Shaping a minibinder for an archaeal AraC family ligand binding domain

The target was an AraC family ligand binding domain-containing protein from a Candidatus Bathyarchaeota archaeon, possibly just one domain of it: MSAKDTEKIGCWEAHLGSHLKVIASGERMTLIQSVIRSGSKIPPQSHPHEQITFCLQGEAIFRIGRETFQIKKGYSLIIPPNIMHSGMAIGNQEYLSVEAFSTPRQDLLRGEFKPTGSR

The starting design was a helical minibinder of 67 residues: MSFFEEMERELREAGFSEEEVEAAKRYLQKAKEKGGMDEKKLRAVLEYFIDLKRDGLENLLDFLKNN

Folding the sequences together gives this model.
Amino acid sequence: MSAKDTEKIGCWEAHLGSHLKVIASGERMTLIQSVIRSGSKIPPQSHPHEQITFCLQGEAIFRIGRETFQIKKGYSLIIPPNIMHSGMAIGNQEYLSVEAFSTPRQDLLRGEFKPTGSR
Amino acid sequence: MSFFEEMERELREAGFSEEEVEAAKRYLQKAKEKGGMDEKKLRAVLEYFIDLKRDGLENLLDFLKNN
Repeated sequence: MSAKDTEKIGCWEAHLGSHLKVIASGERMTLIQSVIRSGSKIPPQSHPHEQITFCLQGEAIFRIGRETFQIKKGYSLIIPPNIMHSGMAIGNQEYLSVEAFSTPRQDLLRGEFKPTGSR
Repeated sequence: MSFFEEMERELREAGFSEEEVEAAKRYLQKAKEKGGMDEKKLRAVLEYFIDLKRDGLENLLDFLKNN
């Protein structure tokens, strides 16, 4: 499994209006893609993995710890391990990002991450 | 009452100062006009701002004024 067409990888609705998919996972890192409808939340969460997010399209407000930022295409974020973060997709395009995690997100790989599209 | 007048009232009720209310209003007007967000989406953003205020974020006013 060295190269894959990410267009052929299925996704889950992680939260209402928010979809993700695991697009690559190796020995030390996992990469996911997130797509979030404008006006939908990025759910409050924390995890032991360090996260780097890179915005490919759209805009979002992020809360990271006790600070708030607005990001758009071309912006990057670092979310330290165990720091609470959330967000809100805004603007007239859906928000698209890739998110790298170190170490691997084995919870996502095992299918333990369920869609939370229930209200 | 207009949509923005109702939003101002909700922000004041949530404990926003007058400076914060004005900054949030300008942010939301910009999101509508330049961002193309309809009132349902603007309400979601309003609710998110109230959540952030409740959580005691340190730079909320500066964020609103600068974006």

The site lay mostly on the target's strands. It combined the hydrophobic I61, F69 and M88 with the polar T68, Q70 and S86 and the charged K41, E59, R63 and E67, while loops supplied S38, G39's neighbor, along with R66 and I90 to N92. Every structure and binding change here came from computation, and none was measured.

1. Y48F was evaluated for its effect on binding, and the prediction was unfavorable. Y48, in the binder's third helix, had rested against target I61, S86, G87 and M88, hydrogen bonding to S86 and the backbone of G87. Phenylalanine kept most of the packing but lacked the hydroxyl for those bonds, which probably explained the loss. The starting design remained the running best.

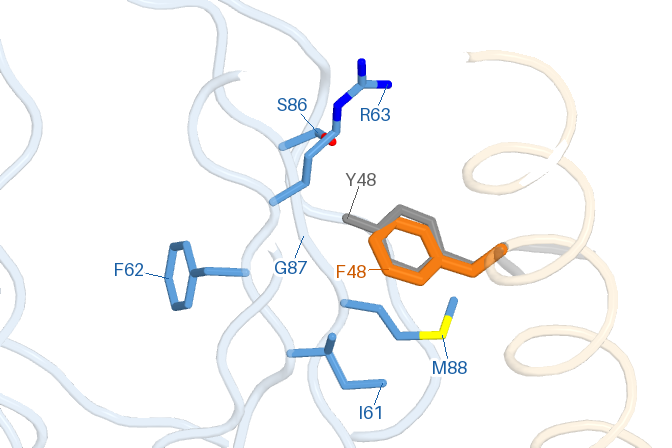
Y48F near target I61, S86, G87 and M88, with the old side chain in gray, the new one in orange and target residues in blue. Each close-up shows one of several predicted models, with close polar atoms joined by dashes; a bond that most other predictions lack is treated as absent in the text.

2. The G35K/N66K mutant was predicted to bind tighter than the running best, and took its place. In the binder's second helix, G35 had offered only a backbone hydrogen bond to target N92. Lysine instead formed a salt bridge with target E59 and lay against G91. Binder position 66 had no lasting contact either way, so the new charge pair was the likelier cause, though the replacements were not tested separately.

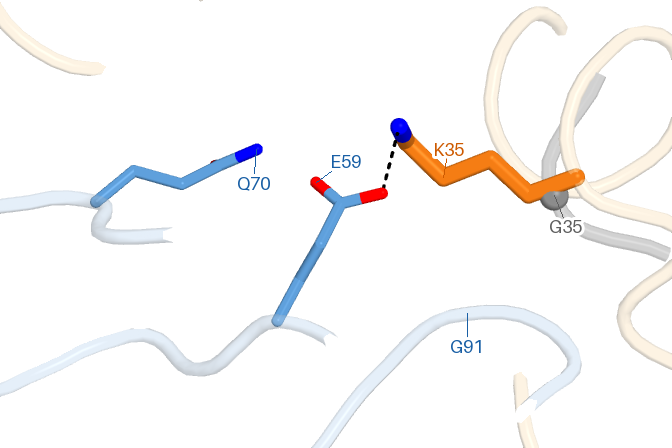
G35K with target E59, Q70 and G91.

3. Edited by L52I/E58Q, the binder was expected to bind less strongly, and both replacements were dropped. L52, in the third helix, had leaned on target R63, whereas the branched isoleucine only grazed R63 and T68. In the following loop, glutamine gave up binder E58's salt bridge to target R66, though it hydrogen bonded to T68. Either looser packing or the missing charge could have been responsible.

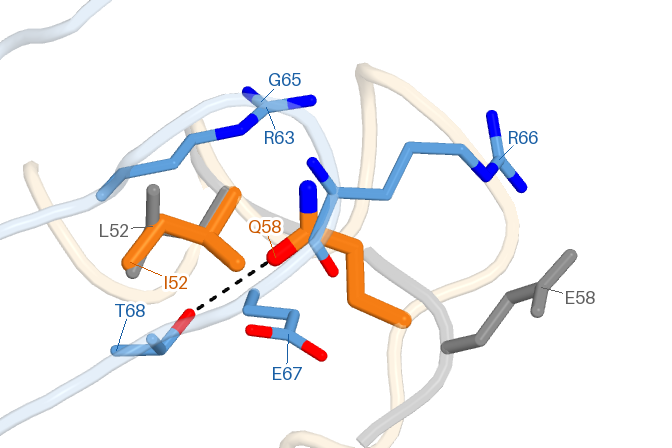
L52I and E58Q beside target R63, R66 and T68.

4. With F49N/F63V present, the binder's modelled hold loosened sharply, and the mutant was discarded. Binder F49, in the third helix, had touched target I61, while F63, in the fourth, had covered I61, T68, F69 and Q70. No reliable bound arrangement emerged, so the new contacts were unknown. Removing two aromatic rings around I61 plausibly stripped away too much hydrophobic surface.

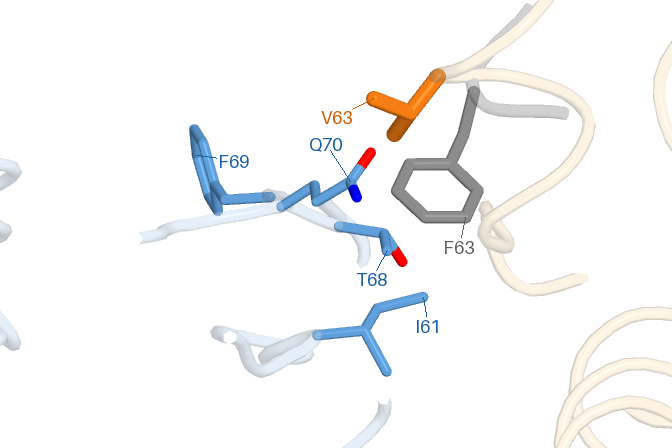
F63V with target I61, T68, F69 and Q70.

5. L46A/N59D strengthened predicted binding, giving a new running best. Binder position 46, in the third helix, had no persistent target contact before or after. Loop residue N59 had only brushed target R66, E67 and T68, but aspartate settled against E67 and hydrogen bonded to both the backbone and side chain of T68. That anchoring may have helped, although an indirect contribution from L46A could not be excluded.

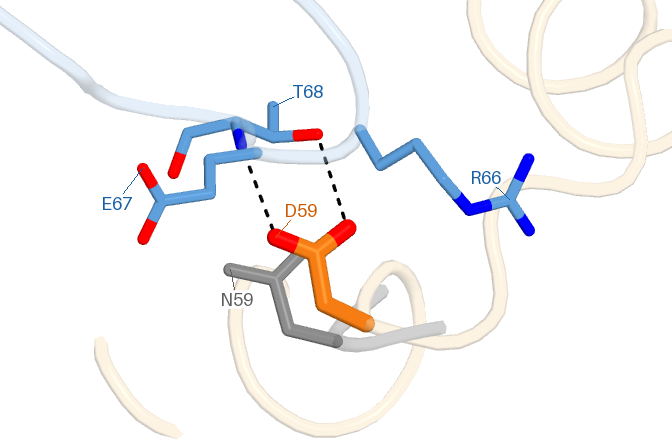
N59D next to target R66, E67 and T68.

6. For E22R/K41E, the computed call was roughly neutral, and the running best stayed. Binder position 22, in the second helix, made no regular contact with either side chain. At binder position 41, in the third, glutamate lay against target S38 and G39 just as lysine had. Those target residues are uncharged, which may be why a charge reversal was tolerated.

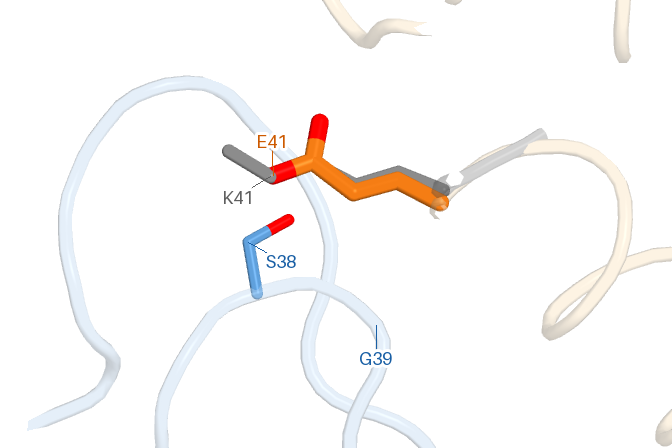
K41E on the binder, with target S38 and G39.

7. Set against the running best, the K35E/D59E mutant bound far more weakly in the model and was rejected. Binder position 35 traded its salt bridge with target E59 for a like charge close by. At binder position 59, the longer glutamate lost the hydrogen bonds to target T68 and merely skimmed R66. Repulsion and a poorer fit were both plausible causes.

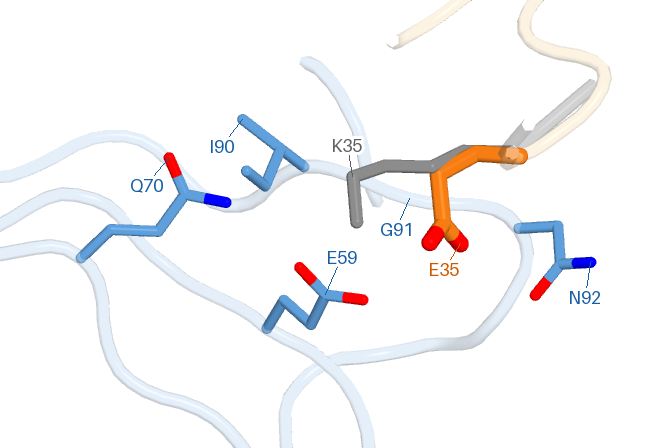
K35E facing target E59, I90 and G91.

8. Given Y48F/L57A, the binder was predicted to attach less strongly, so neither replacement was kept. Binder F48 again lacked the hydrogen bonds to target S86 and G87. In the binder's loop, L57 had rested on target R63 and R66, while the small alanine made no sustained contact. Since Y48F had already been unfavorable alone, the cost of L57A was unclear.

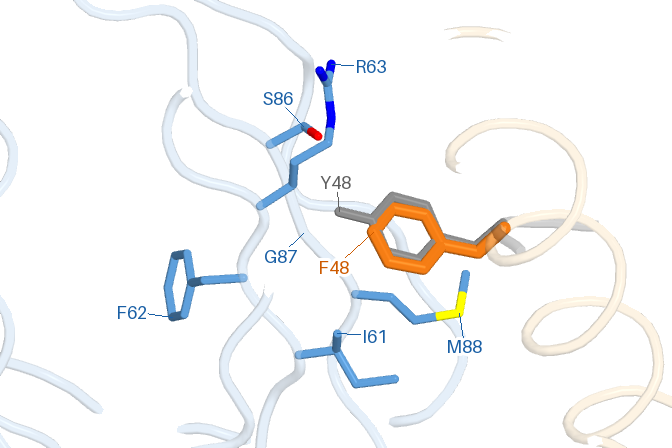
Y48F with target I61, S86, G87 and M88.

9. With only Y48F added to the running best, the computed grip slackened, and tyrosine was retained. The ring still met target I61, G87 and M88, but the bonds to the side chain of S86 and the backbones of S86 and G87 vanished. Binder V45 also left target M88. The hydroxyl appeared to matter in this background too.

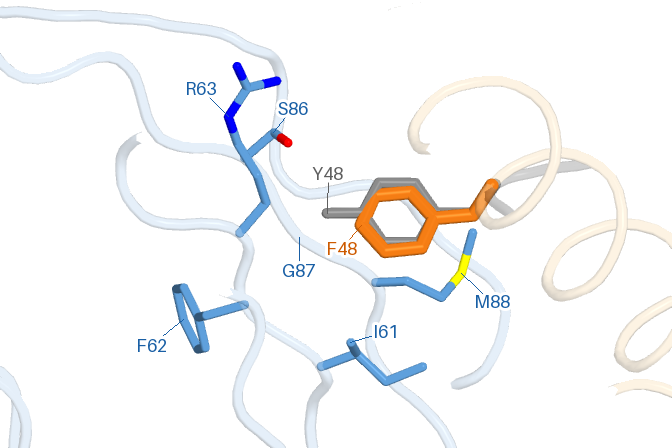
Y48F alongside target S86, G87 and M88.

10. M37L/N67H weakened predicted binding and was not carried forward. M37, in the loop after the binder's second helix, had spanned target I90 and G91, but the shorter, branched leucine reached only I90. Binder K35 also shifted from G91 to I90. At the binder's last position, histidine touched target Q70 as asparagine had. The contacts hinted at M37L as the cause without isolating it.

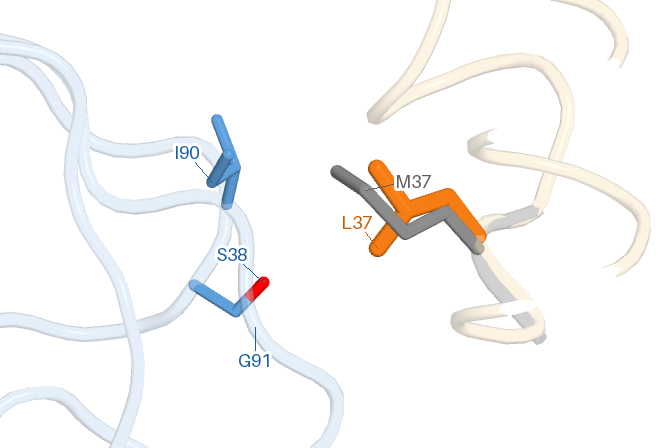
M37L near target S38, I90 and G91.

11. D59N/F63M was assessed next, and the predicted effect was unfavorable, leaving the running best in place. Binder N59 kept the aspartate's contact with target E67 and its hydrogen bonds to T68, so those did not seem to require a charge. Methionine at binder position 63 still met target I61, T68 and F69 but missed Q70. A flexible chain may have covered this patch less well than a flat ring.

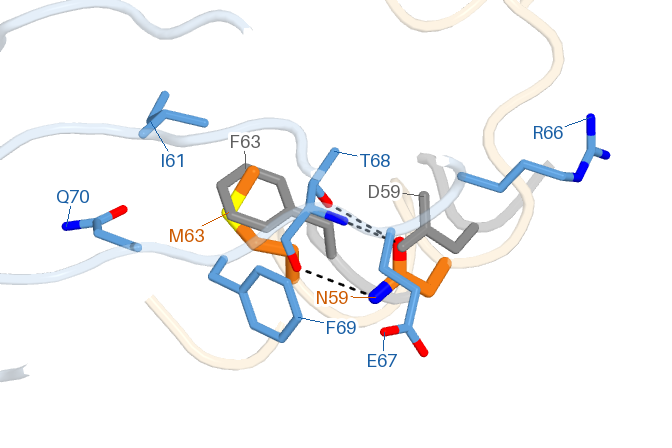
D59N and F63M with target I61, E67, T68, F69 and Q70.

12. The Y48H mutant was modelled as binding much more weakly than the running best and was set aside. Histidine kept contact with target G87 and M88 but lost I61, S86 and the tyrosine's hydrogen bonds. Binder Y27, K41 and L57 each lost a contact too. The smaller, polar ring apparently supplied neither the reach nor the hydrophobic surface of tyrosine.

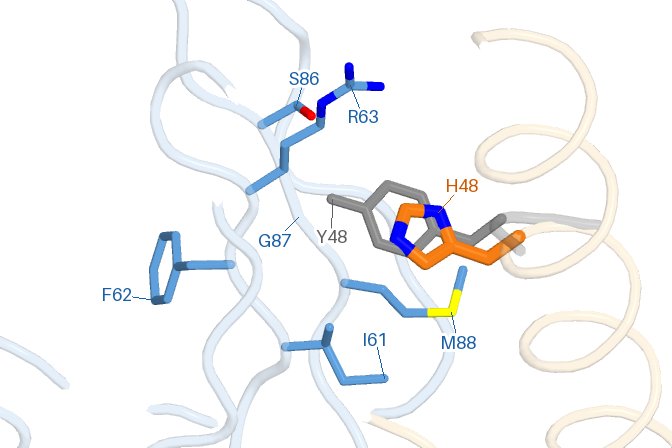
Y48H with target I61, S86, G87 and M88.

13. Edited by F63L alone, the binder was expected to bind far less strongly, and phenylalanine stayed. Leucine reached target I61 and T68 but not F69 or Q70. Binder Y27 also came off target I61, and binder D59 off target E67. Hydrophobicity alone seemed insufficient here, consistent with the earlier mutants carrying valine or methionine.

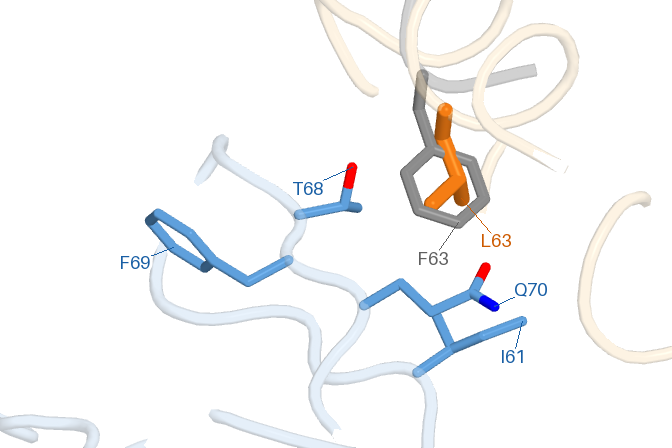
F63L against target I61, T68, F69 and Q70.

14. Once Y48F/D51N was introduced, the predicted hold loosened greatly, and the pair was abandoned. Besides the familiar loss of hydrogen bonds at binder position 48, D51 in the same helix gave up its salt bridge to target K41, which asparagine scarcely reached. The drop exceeded that of Y48F alone on the same running best, suggesting that the salt bridge mattered.

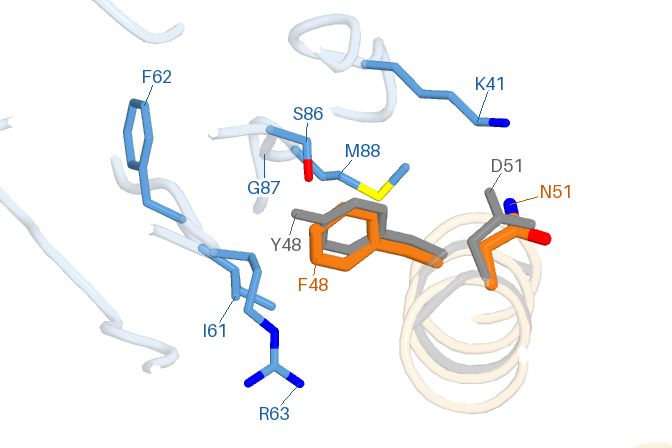
Y48F and D51N with target K41, I61, S86 and G87.

15. K35I/Y48H severely weakened computed binding, and the running best was unchanged. The model could not place this mutant with confidence, leaving no contacts to compare. Isoleucine could not have reproduced binder K35's salt bridge to target E59, but Y48H had been very damaging by itself, so the share due to K35I was unknown.

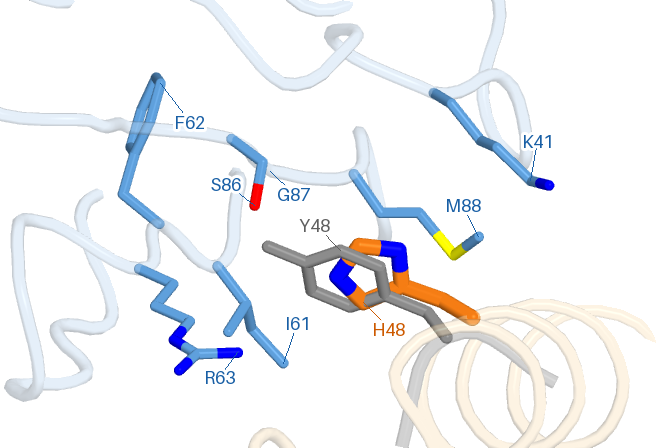
Y48H near target K41, I61, S86 and M88.

16. L57V was evaluated, and the predicted effect was favorable, making it the running best. Leucine in this binder loop had pressed on target R63 and R66, while valine made only glancing contact with R63, G65, R66 and T68. Nearby, binder L52 gained contact with target T68, and binder E58 packed against target R66 and regained a backbone hydrogen bond to it, while binder G56 lost one. Valine's own contacts did not explain the gain, but it may have let the loop seat better.

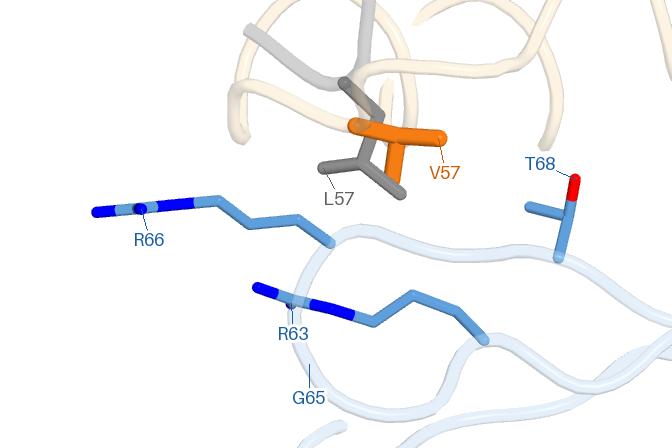
L57V with target R63, G65, R66 and T68.

The best design overall carried G35K/L46A/L57V/N59D/N66K. Its modelled interface was confident, and it was predicted to bind far better than the starting design: MSFFEEMERELREAGFSEEEVEAAKRYLQKAKEKKGMDEKKLRAVAEYFIDLKRDGVEDLLDFLKKN

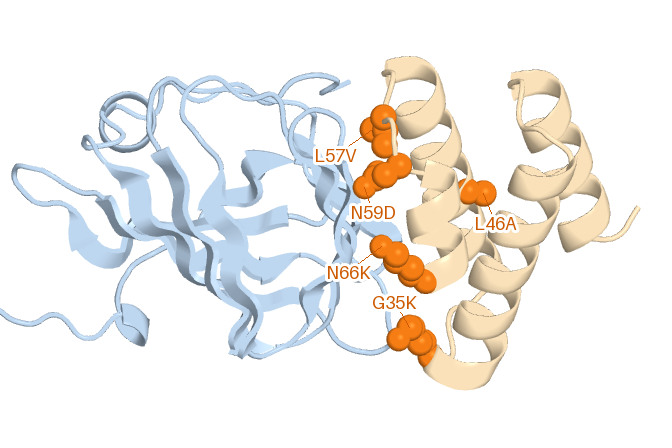
The final complex, with the target in pale blue, the binder in pale orange and side chains that differ from the start as orange spheres.

The predictions favored an aromatic core around target I61, supplied by binder Y27, Y48, F49 and F63. The clearest preferences were tyrosine at 48, for packing plus hydrogen bonds to target S86 and G87, and phenylalanine at 63, broad enough to reach target F69 and Q70. Around that core, with less certainty because the replacements came in pairs, they favored complementary charges: binder K35 for target E59, binder D51 for target K41 and binder E58 for target R66. They also leaned toward leucine at binder position 52 and methionine at 37. In the binder's loop, the preferred residues were a compact valine at 57 and a short hydrogen bonding side chain at 59, facing target T68. The changes to avoid, by these predictions, were shrinking the core aromatics, removing the Y48 hydroxyl, neutralizing the salt bridges and placing an acid beside target E59.